Scientist: Let's start with the two chains. The target is a DUF6922 domain-containing protein from Chloroflexota, possibly just one domain of it.

Target sequence: MSSMASSENTTTIEHPSSTNKLPSYTHRFFWDVDPMQLEIDEHYRYVVERLLEYGDLPAVRWLLAFFSPQDIIPVLQTSRRLSPFSANYWALFFDVNKENILCLSTPSLREPKPIWPY

Starting binder, a 71-residue minibinder: QRERKRERLERAMKLFEALAENYESLSDEEALRRMKEIFDAFPPEDREEVLPYDLEVLRKIARARRRRRRQ

Here is the predicted structure of the unmutated complex.
């Protein structure tokens, strides 16, 4: 119980309560939704995937500051939307074995295309 | 031991600059091999410092590959 009444006493100061919204400089990478309506905690996999694939330097720096590796690496490992080239790059960046990245490690089961398209 | 991080960043910048000039003639495997050489020169905690040099190149390559229809 903690927490309920006393938190109101501190709301007169700058609160980090608005961290669930995308910074304006990332909005252009979310062309298929209204980024002002997007809540990060409900759609974090989508946010991570989009910025890993398309983000510019400010957007990627925000991503890396906002999310921990514990949040990012599972998305990298399980995404089927990242291009193989981007997935390989981020595997190098995070020191993740390609064996643990779904779209790179299992050419395998049904393999409609090679790991390197083209 | 501050090991020569500046020298590693300068080497990374030169390698990415060369990659940016030649990426259309390289296979994805070759491009990634060159990127791996850069990251191998840095402990993981320092790799964010390479982003100003390599991210634009990554985006150029990824965009060029998307124009070929498949991933």
């Amino acid at each position: 119980m903690s927490s309920m009444a006393s938190s109101e006493n501190t709301t007169t100061i700058e609160h980090p309560s608005s961290t669930n919204k995308l910074p304006s400089y990332t909005h252009r990478f979310f062309w298929d939704v209204d980024p002002m309506q997007l809540e990060i905690d409900e759609h974090y996999r989508y946010v991570v995937e989009r910025l890993l694939e398309y983000g510019d330097l400010p957007a990627v720096r925000w991503l890396l500051a906002f999310f921990s590796p514990q949040d990012i690496i599972p998305v990298l490992q399980t995404s089927r939307r990242l291009s193989p080239f981007s997935a390989n790059y981020w595997a190098l960046f995070f020191d993740v074995n390609k064996e643990n990245i779904l779209c790179l490690s299992t050419p395998s089961l049904r393999e409609p295309k090679p790991i390197w398209p083209y | 031991q501050r090991e020569r991080k500046r020298e590693r960043l300068e080497r990374a910048m030169k390698l990415f600059e060369a990659l940016a000039e030649n990426y259309e003639s390289l296979s994805d495997e070759e491009a990634l091999r060159r990127m791996k050489e850069i990251f191998d020169a840095f402990p993981p905690e320092d790799r964010e410092e390479v982003l100003p040099y390599d991210l634009e190149v990554l985006r150029k390559i990824a965009r060029a590959r998307r124009r070929r229809r498949r991933q």

How does the binder sit?

Colleague: It lays its second and third helices against the target. On helix 2, binder residues Asp28, Ala31, Leu32 and Met35 meet target Phe85, while Lys36 and Phe39 reach target Leu92. On helix 3, Leu55 and Leu58 cover target Leu57, Val60, Phe85 and Tyr89, and Arg47 and Arg59 hydrogen-bond to the target's backbone. Keep in mind that every structure and every verdict here is computed; nobody has measured binding. This design is the first reference.

Scientist: Trial 1 combines Arg47→Lys, Leu55→Val and Arg65→Phe, all on helix 3. Arg47 bonds to the backbone of target Leu92 and Phe93, Leu55 rests on target Asp56, Leu57 and Val60, and Arg65 has no steady contact. Should this set be avoided?

Colleague: Yes, predicted binding drops sharply, and the reference stays. The model finds no dependable placement, so there are no new contacts to read. One possible reason is that valine, smaller than leucine, covers less of the greasy patch at Leu57 and Val60.

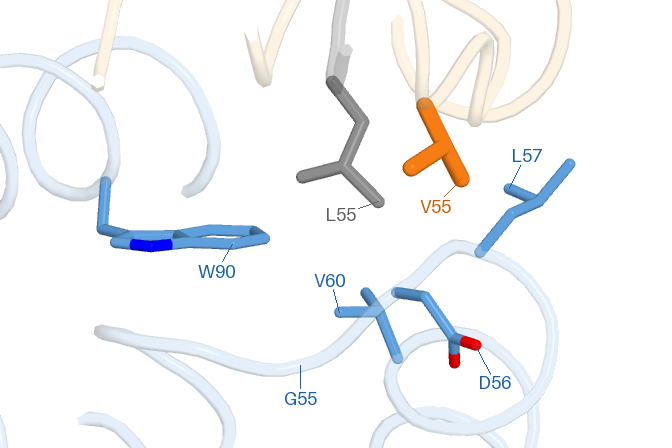
Close-up of Leu55→Val, laid onto the earlier design's pose, with target Gly55, Asp56, Leu57, Val60 and Trp90; the old side chain is gray, the new one orange and the target blue. Only one of the repeated predictions is pictured each time, with dashes for its possible hydrogen bonds; the discussion ignores those that don't recur across predictions.

Scientist: Trial 2 brings Arg59→Lys, Ala62→Tyr and Arg70→Ile. Arg59 bonds to the backbone of target Leu51, Leu52, Glu53 and Gly55, Ala62 only grazes target Glu53, and Arg70 has no steady contact. Could you advise me whether the set weakens or strengthens the binder's grip?

Colleague: It weakens it, by a large margin in the predictions. The reference is kept, and the variant's position on the target is too uncertain to list contacts. Lysine keeps arginine's charge but has fewer groups for hydrogen bonding, which may matter where Arg59 serves several backbone positions.

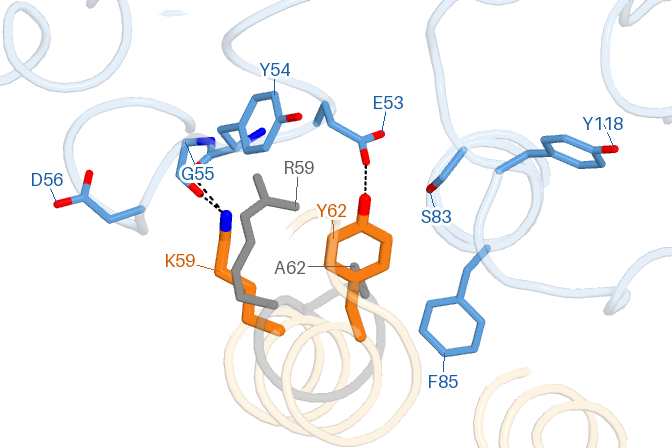
Close-up of Arg59→Lys and Ala62→Tyr, with target Glu53, Tyr54, Gly55, Asp56, Ser83, Phe85 and Tyr118.

Scientist: Trial 3 pairs Leu51→Phe with Arg66→Glu. Leu51 touches target Phe93. Arg66 forms a salt bridge with target Glu53 and lies against target Tyr54. How does the pair change binding to the target?

Colleague: It erodes predicted binding badly, so the reference stands. No trustworthy pose emerges. A likely contributor is charge: Glu66 would put an acid where a base had been pairing with the target's own acid, Glu53.

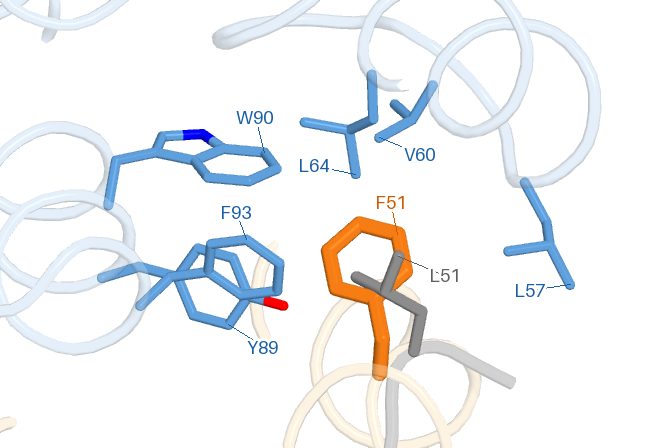
Close-up of Leu51→Phe, with target Leu57, Val60, Leu64, Tyr89, Trp90 and Phe93.

Scientist: Trial 4 has Leu32→Glu on helix 2, plus Glu48→Pro and Arg65→Ile on helix 3. Leu32 sits on target Phe85 and Asn88, Glu48 on target Leu64, and Arg65 on nothing steady. Could these mutations weaken the interaction?

Colleague: Yes, the predictions say they weaken it greatly, and the reference is unchanged. The model cannot settle where the variant docks. Swapping greasy Leu32 for a charged residue beside target Phe85 is a plausible cause, though the other two changes may share the blame.

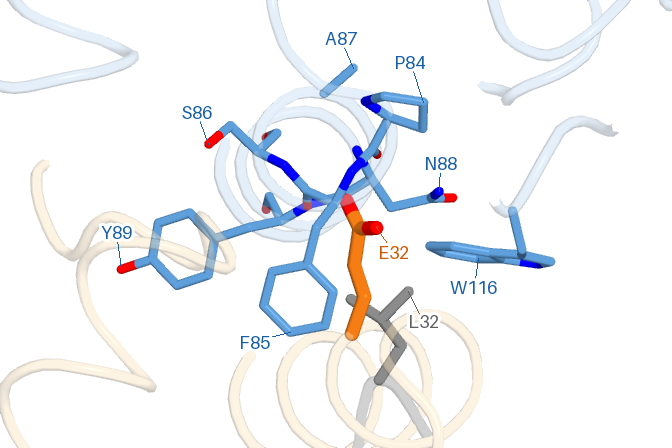
Close-up of Leu32→Glu, laid onto the earlier design's pose, with target Pro84, Phe85, Ser86, Ala87, Asn88, Tyr89 and Trp116.

Scientist: Trial 5 is Pro52→Leu with Arg70→Val. Pro52 rests on target Leu57, and Arg70 lacks a steady contact. If the reference acquired both, which direction would binding move?

Colleague: Downward, and far, according to the predictions. The reference remains as it was, and the variant has no reliable pose. The contacts don't explain this one: leucine is also greasy and might have been expected to suit target Leu57.

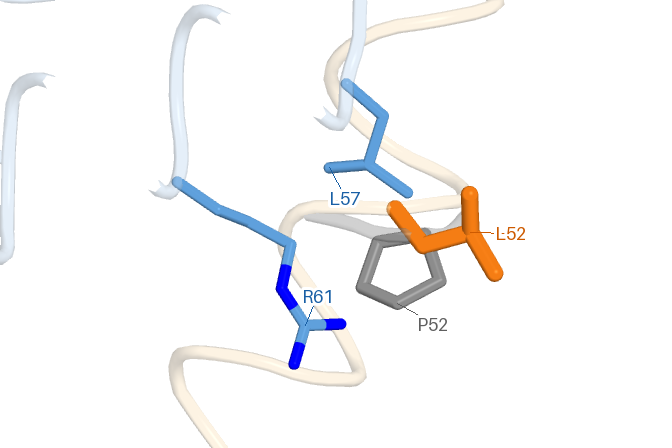
Close-up of Pro52→Leu, with target Leu57 and Arg61.

Scientist: Trial 6 takes Arg47→Lys again, now with Arg65→Asn. Arg47 still holds the backbone of target Leu92 and Phe93, and Arg65 still has no steady partner. Should this pair be avoided?

Colleague: Yes, the predicted loss is again large, and the reference carries on. The docking is once more unresolved. Lysine's smaller hydrogen-bonding capacity could be the weakness at 47, but both trials of it had company, so that remains a suspicion.

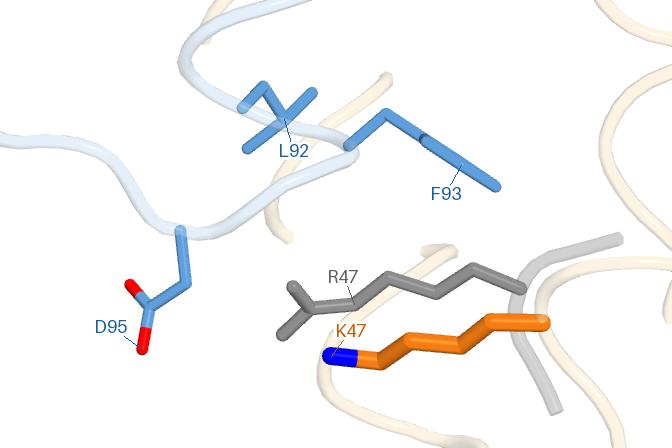
Close-up of Arg47→Lys, with target Leu92, Phe93 and Asp95.

Scientist: Trial 7 joins Leu51→Ile and Leu55→Gln. Leu51 touches target Phe93, and Leu55 covers target Asp56, Leu57 and Val60. Does the pair loosen the grip or tighten it?

Colleague: It loosens it, with a large predicted drop, and the reference holds its place. No clear binding position comes out. Glutamine's polar end probably suits the greasy surface of Leu57 and Val60 poorly.

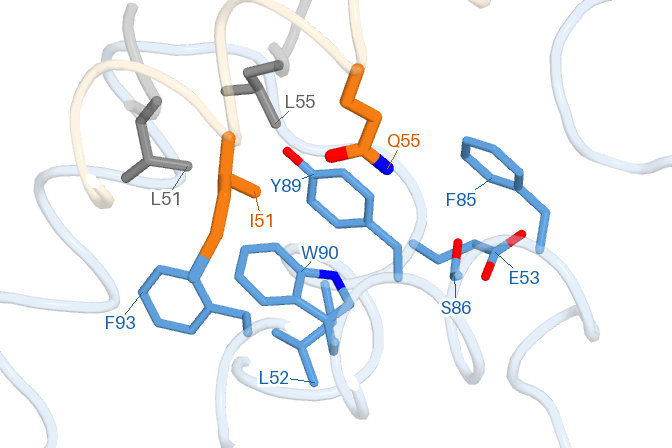
Close-up of Leu51→Ile and Leu55→Gln, with target Leu52, Glu53, Phe85, Ser86, Tyr89, Trp90 and Phe93.

Scientist: Trial 8 changes Met35→Val on helix 2, and Leu55→Met and Leu58→Lys on helix 3. Met35 meets target Phe85, Leu55 meets target Asp56, Leu57 and Val60, and Leu58 meets target Phe85 and Tyr89. Briefly, what happens to binding?

Colleague: Predicted binding improves plainly, and this triple mutant becomes the reference. Val35 now touches target Tyr89 and Leu92. Met55 covers Leu57, Val60, Tyr89 and Trp90. Lys58 hydrogen-bonds to Ser86 and to the backbone of Leu52 and Glu53. Arg59 loses two of its backbone bonds, so there is a cost. The new polar bonds and wider greasy contact may outweigh it, but the three changes can't be separated.

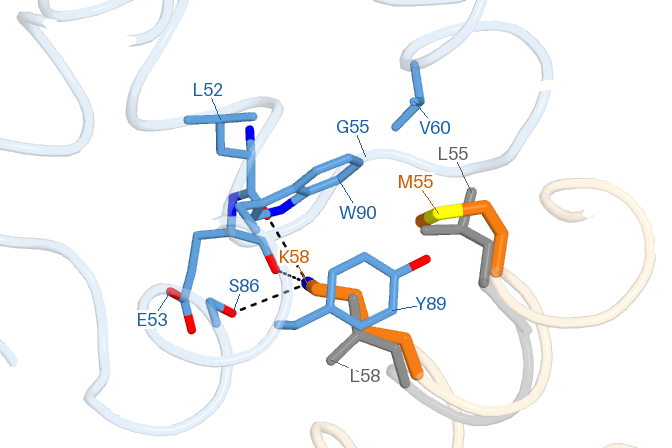
Close-up of Leu58→Lys and Leu55→Met, with target Leu52, Glu53, Gly55, Val60, Ser86, Tyr89 and Trp90.

Scientist: Trial 9 puts Lys36→Met, Asp54→Ile and Arg59→His on the new reference. Lys36 lies on target Leu92, and Asp54 hydrogen-bonds to target Tyr89. Arg59 rests on target Asp56, with target Arg28, a like charge, nearby. Could these weaken the interaction?

Colleague: Yes, heavily, in the predictions, so the reference is retained. The variant finds no convincing pose. Isoleucine has no polar group to replace Asp54's bond with Tyr89, which may be part of the trouble.

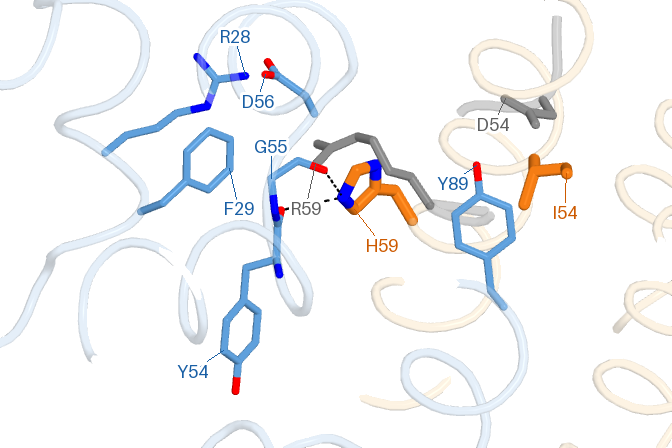
Close-up of Arg59→His and Asp54→Ile, with target Arg28, Phe29, Tyr54, Gly55, Asp56 and Tyr89.

Scientist: Trial 10 offers Lys36→Tyr, Leu51→Val and Ile61→Val. Lys36 covers target Leu92, Leu51 touches target Phe93, and Ile61 touches target Phe85. Suppose the reference took all three: which way would binding go?

Colleague: Sharply downward, by prediction, leaving the reference in place. Its docking can't be pinned down. Both valines are smaller than the residues they replace, so reduced greasy contact is one possible reason.

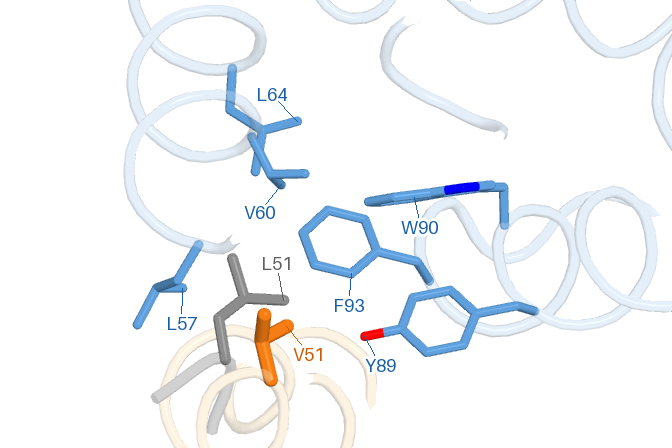
Close-up of Leu51→Val, with target Leu57, Val60, Leu64, Tyr89, Trp90 and Phe93.

Scientist: Trial 11 is Pro52→Lys with Lys58→Tyr. Pro52 rests on target Leu57. Lys58 bonds to target Ser86 and to the backbone of Leu52 and Glu53, and also lies against Tyr89 and Trp90. Should the pair be avoided?

Colleague: No, it boosts predicted binding by a large margin and becomes the reference. Lys52 keeps the contact with Leu57. Tyr58 bonds to Ser86 and the backbone of Leu52, and covers Phe85, Ser86 and Tyr89. Elsewhere, binder Glu29 gains a salt bridge with target Lys98, and Lys36 bonds to the backbone of Leu92 and Phe93. Tyrosine offers both an aromatic ring and a polar hydroxyl, which seems to suit this mixed spot, though the trial doesn't isolate it from Lys52.

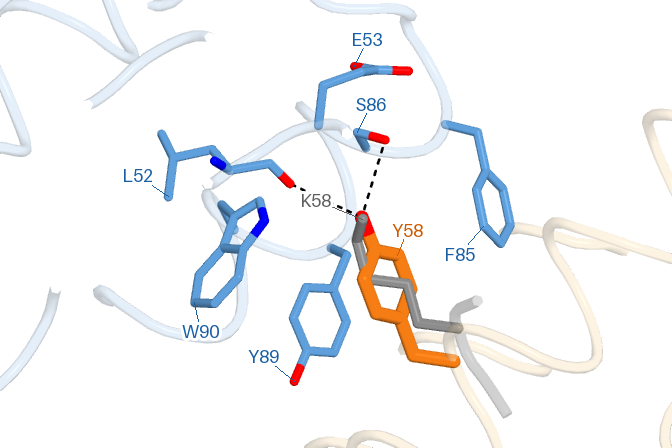
Close-up of Lys58→Tyr, with target Leu52, Glu53, Phe85, Ser86, Tyr89 and Trp90.

Scientist: Trial 12 adds Leu51→Phe and Asp54→Phe. Leu51 now rests on target Leu57, and Asp54 still hydrogen-bonds to target Tyr89. Would you say the grip weakens or strengthens?

Colleague: It weakens; the predicted loss is plain, and the reference survives. Oddly, greasy contact grows: Phe51 reaches Leu57, Val60, Arg61, Leu64, Trp90 and Phe93, while Phe54 touches Tyr89, Trp90 and Phe93. But Asp54's side-chain bond goes, leaving only one from the backbone at 54, and Glu29 and Lys36 lose their polar links. Those losses may outweigh the added greasy surface.

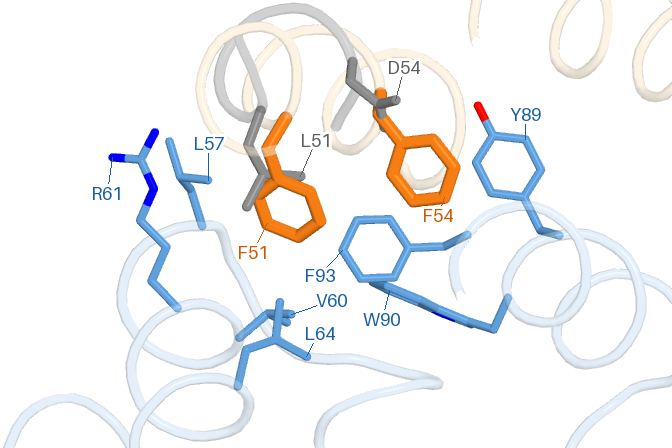
Close-up of Leu51→Phe and Asp54→Phe, with target Leu57, Val60, Arg61, Leu64, Tyr89, Trp90 and Phe93.

Scientist: Trial 13 makes three neighboring changes: Met55→Tyr, Tyr58→Arg and Arg59→Lys. Met55 covers target Leu57, Val60 and Tyr89. Tyr58 bonds to Ser86 and the backbone of Leu52, and touches Phe85 and Tyr89. Arg59 bonds to the backbone of Tyr54 and Gly55. How does binding change?

Colleague: It is predicted to fall a long way, so the reference is kept. The binder shifts on the target. Tyr55 still covers Asp56, Leu57 and Val60, but Arg58 only brushes Tyr89 and Lys59 holds nothing steadily. Losing the polar and aromatic contacts at 58 and 59 is the likeliest problem, with the share of each unknown.

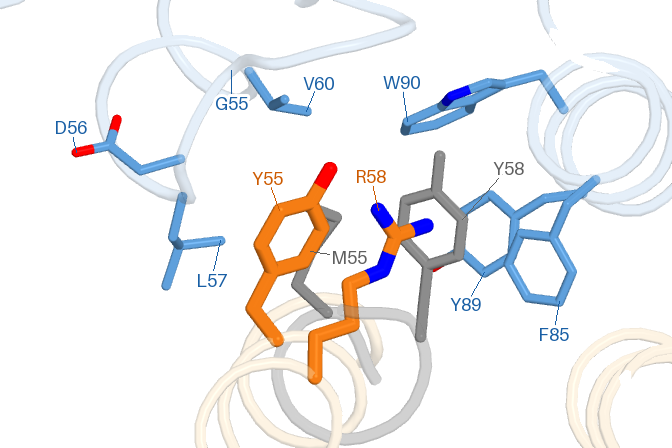
Close-up of Met55→Tyr and Tyr58→Arg, with target Gly55, Asp56, Leu57, Val60, Phe85, Tyr89 and Trp90.

Scientist: Trial 14 has Glu48→Tyr and Arg65→Gln. Glu48 makes a hydrogen bond from its backbone to target Arg61, and Arg65 lies on target Phe85. Could the pair weaken the interaction?

Colleague: Yes, the predicted weakening is large, and the reference stays put. Locally that is surprising, since Tyr48 touches Leu64 and Phe93 and Gln65 still meets Phe85. The visible losses are on helix 2, where Glu29 drops its salt bridge and Lys36 its backbone bonds. Why these mutations would cause that isn't clear from the contacts.

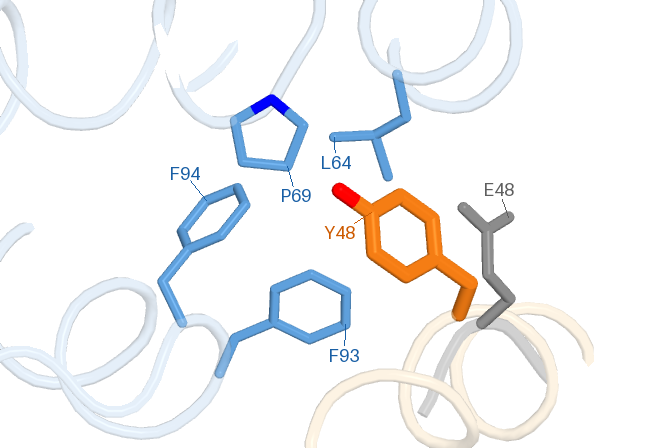
Close-up of Glu48→Tyr, the old binder laid onto the new pose, with target Leu64, Pro69, Phe93 and Phe94.

Scientist: Trial 15 stays on helix 2 with Glu29→Arg and Arg33→Tyr. Glu29 pairs with target Lys98, and Arg33 hardly reaches target Leu92. If the reference acquired these, where would binding head?

Colleague: Down, and steeply, in the predictions. The reference is untouched, and the variant's pose is unresolved. Arg29 would set a positive charge near positive Lys98, so repulsion in place of attraction is a reasonable inference.

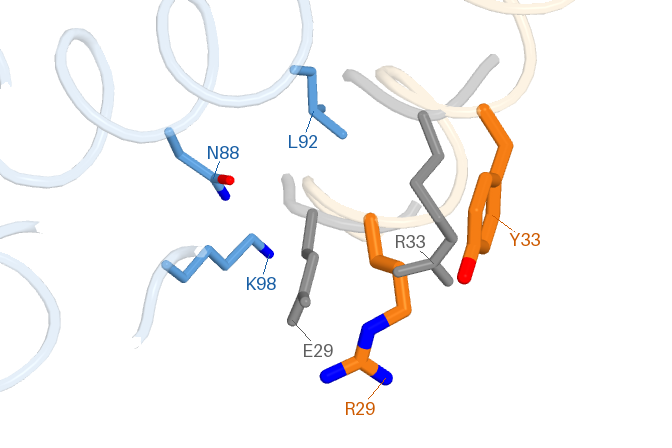
Close-up of Glu29→Arg and Arg33→Tyr, laid onto the earlier design's pose, with target Asn88, Leu92 and Lys98.

Scientist: Trial 16 pairs Met55→Tyr with Arg66→Glu. Met55 covers target Leu57, Val60 and Tyr89; in this reference, Arg66 has no steady contact. Is this a pair to avoid?

Colleague: No, predicted binding gets plainly better, and the pair joins the reference. Tyr55 bonds to the backbone of Gly55 and spreads over Gly55, Asp56, Leu57, Val60, Tyr89 and Trp90. Glu66 touches nothing steadily. The contacts therefore point to tyrosine's larger, aromatic side chain, but the two mutations arrived together, so credit stays shared.

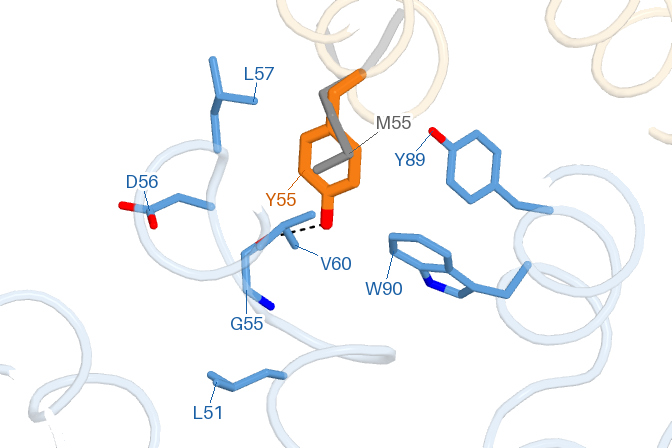
Close-up of Met55→Tyr, with target Leu51, Gly55, Asp56, Leu57, Val60, Tyr89 and Trp90.

Scientist: Trial 17 tests Arg59→Tyr, Ile61→Leu and Arg65→Leu. Arg59 bonds to the backbone of target Tyr54 and Gly55, while Ile61 and Arg65 both lie on target Phe85. Weaker grip or stronger?

Colleague: Weaker, by a wide predicted margin, and the reference remains. No dependable pose appears. Tyrosine has fewer hydrogen-bonding groups than arginine, so Arg59's backbone bonds may be hard to replace.

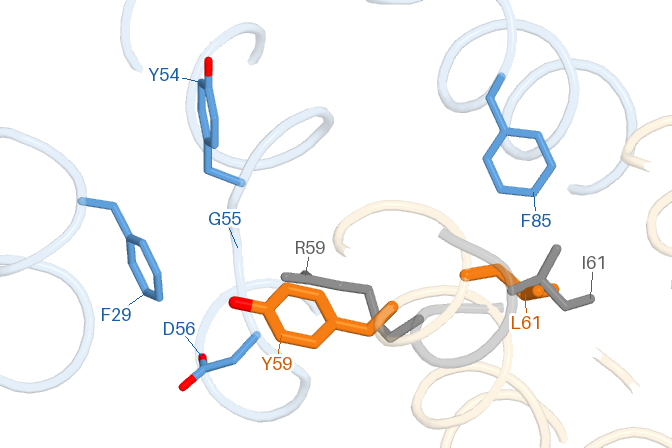
Close-up of Arg59→Tyr and Ile61→Leu, with target Phe29, Tyr54, Gly55, Asp56 and Phe85.

Scientist: Trial 18 is Lys36→Arg on helix 2 and Lys52→Met on helix 3. Lys36 bonds to the backbone of target Leu92 and Phe93, lies on Leu92 and pairs with target Asp95. Lys52 rests on target Leu57. What does the pair do to binding?

Colleague: It cuts predicted binding severely, and the reference is kept. The pose moves. Arg36 keeps only the Leu92 contact, and Met52 turns to Arg61. Arg36 has the same charge as lysine, so charge alone doesn't secure these links; arginine's bulkier end may fit less well.

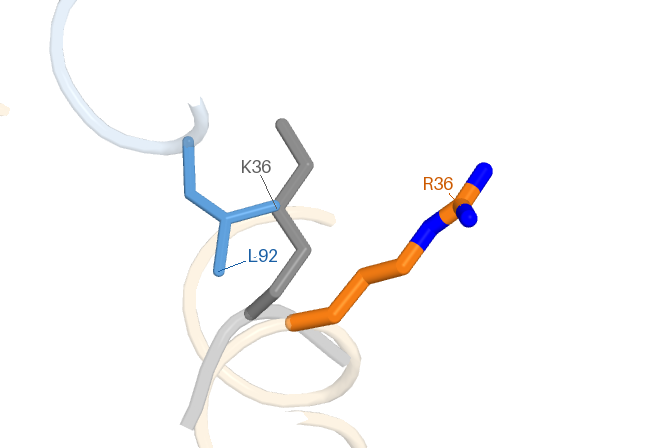
Close-up of Lys36→Arg, the old binder laid onto the new pose, with target Leu92.

Scientist: Trial 19 combines Leu32→Val and Glu49→Gln. Leu32 covers target Phe85, Asn88 and Tyr89, and Glu49 just grazes target Arg61. Could this weaken the interaction?

Colleague: Yes, the predicted drop is large, and the reference stands. The binder shifts again: Val32 touches only Asn88, Gln49 nothing steady, and Lys36 loses its backbone bonds and salt bridge. Valine's smaller side chain may leave Phe85 and Tyr89 poorly covered.

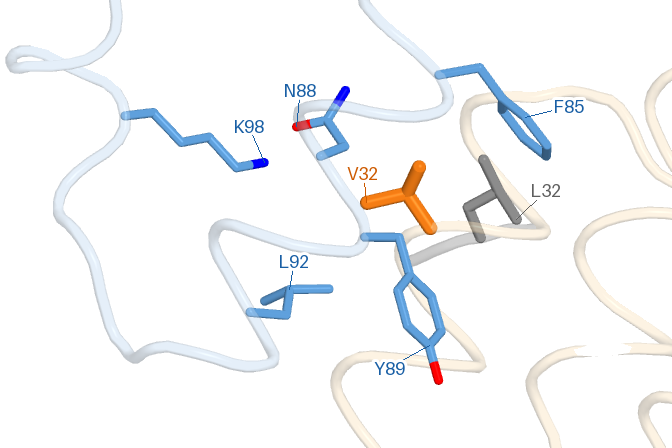
Close-up of Leu32→Val, with target Phe85, Asn88, Tyr89, Leu92 and Lys98.

Scientist: So which design finishes best?

Colleague: The one from trial 16, predicted to be far better than the start. It carries Val35, Lys52, Tyr55, Tyr58 and Glu66.

Final binder: QRERKRERLERAMKLFEALAENYESLSDEEALRRVKEIFDAFPPEDREEVLKYDYEVYRKIARARERRRRQ

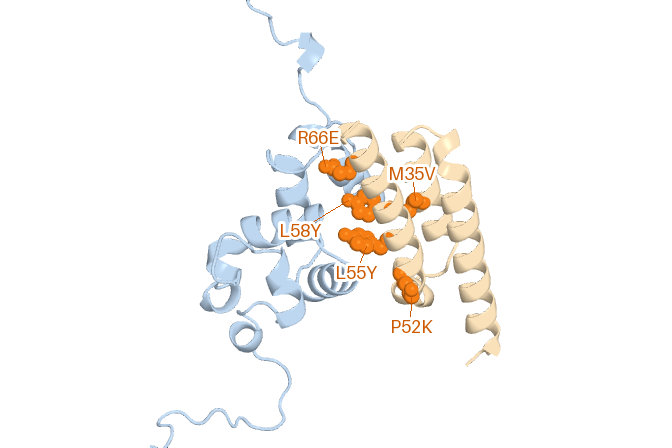
The whole final complex, target pale blue and binder pale orange, with the side chains that differ from the start as orange spheres.

Scientist: What does this target want from a binder, then?

Colleague: The predictions favor a greasy, partly aromatic center with polar anchors around it. At binder position 55, a large side chain does best: methionine and then tyrosine came in with gains, while valine and glutamine sat in losing sets. Position 58 favors tyrosine, which covers target Phe85 and Tyr89 and bonds to Ser86. Leu32 and Leu51 look worth keeping, since every set that altered either one lost ground.

Scientist: And the anchors?

Colleague: Keep Arg59 for the backbone of target Tyr54 and Gly55; lysine, histidine and tyrosine all appeared in losing sets. Keep Asp54 for Tyr89, Lys36 for Asp95 and the backbone of Leu92 and Phe93, and Glu29 for Lys98. Position 52 is less clear: lysine arrived with a gain, leucine and methionine with losses, yet lysine and proline make the same contact.

Scientist: What should a designer avoid?

Colleague: Going by the predictions, avoid an acid facing Phe85 at position 32, a base facing Lys98 at position 29, and trading polar anchors for more greasy surface. Context matters too: Glu66 came with a loss when Arg66 was paired with target Glu53, and with a gain once that pairing was gone. Most of these mutations were tried in company, so treat each lesson as a lead to test alone.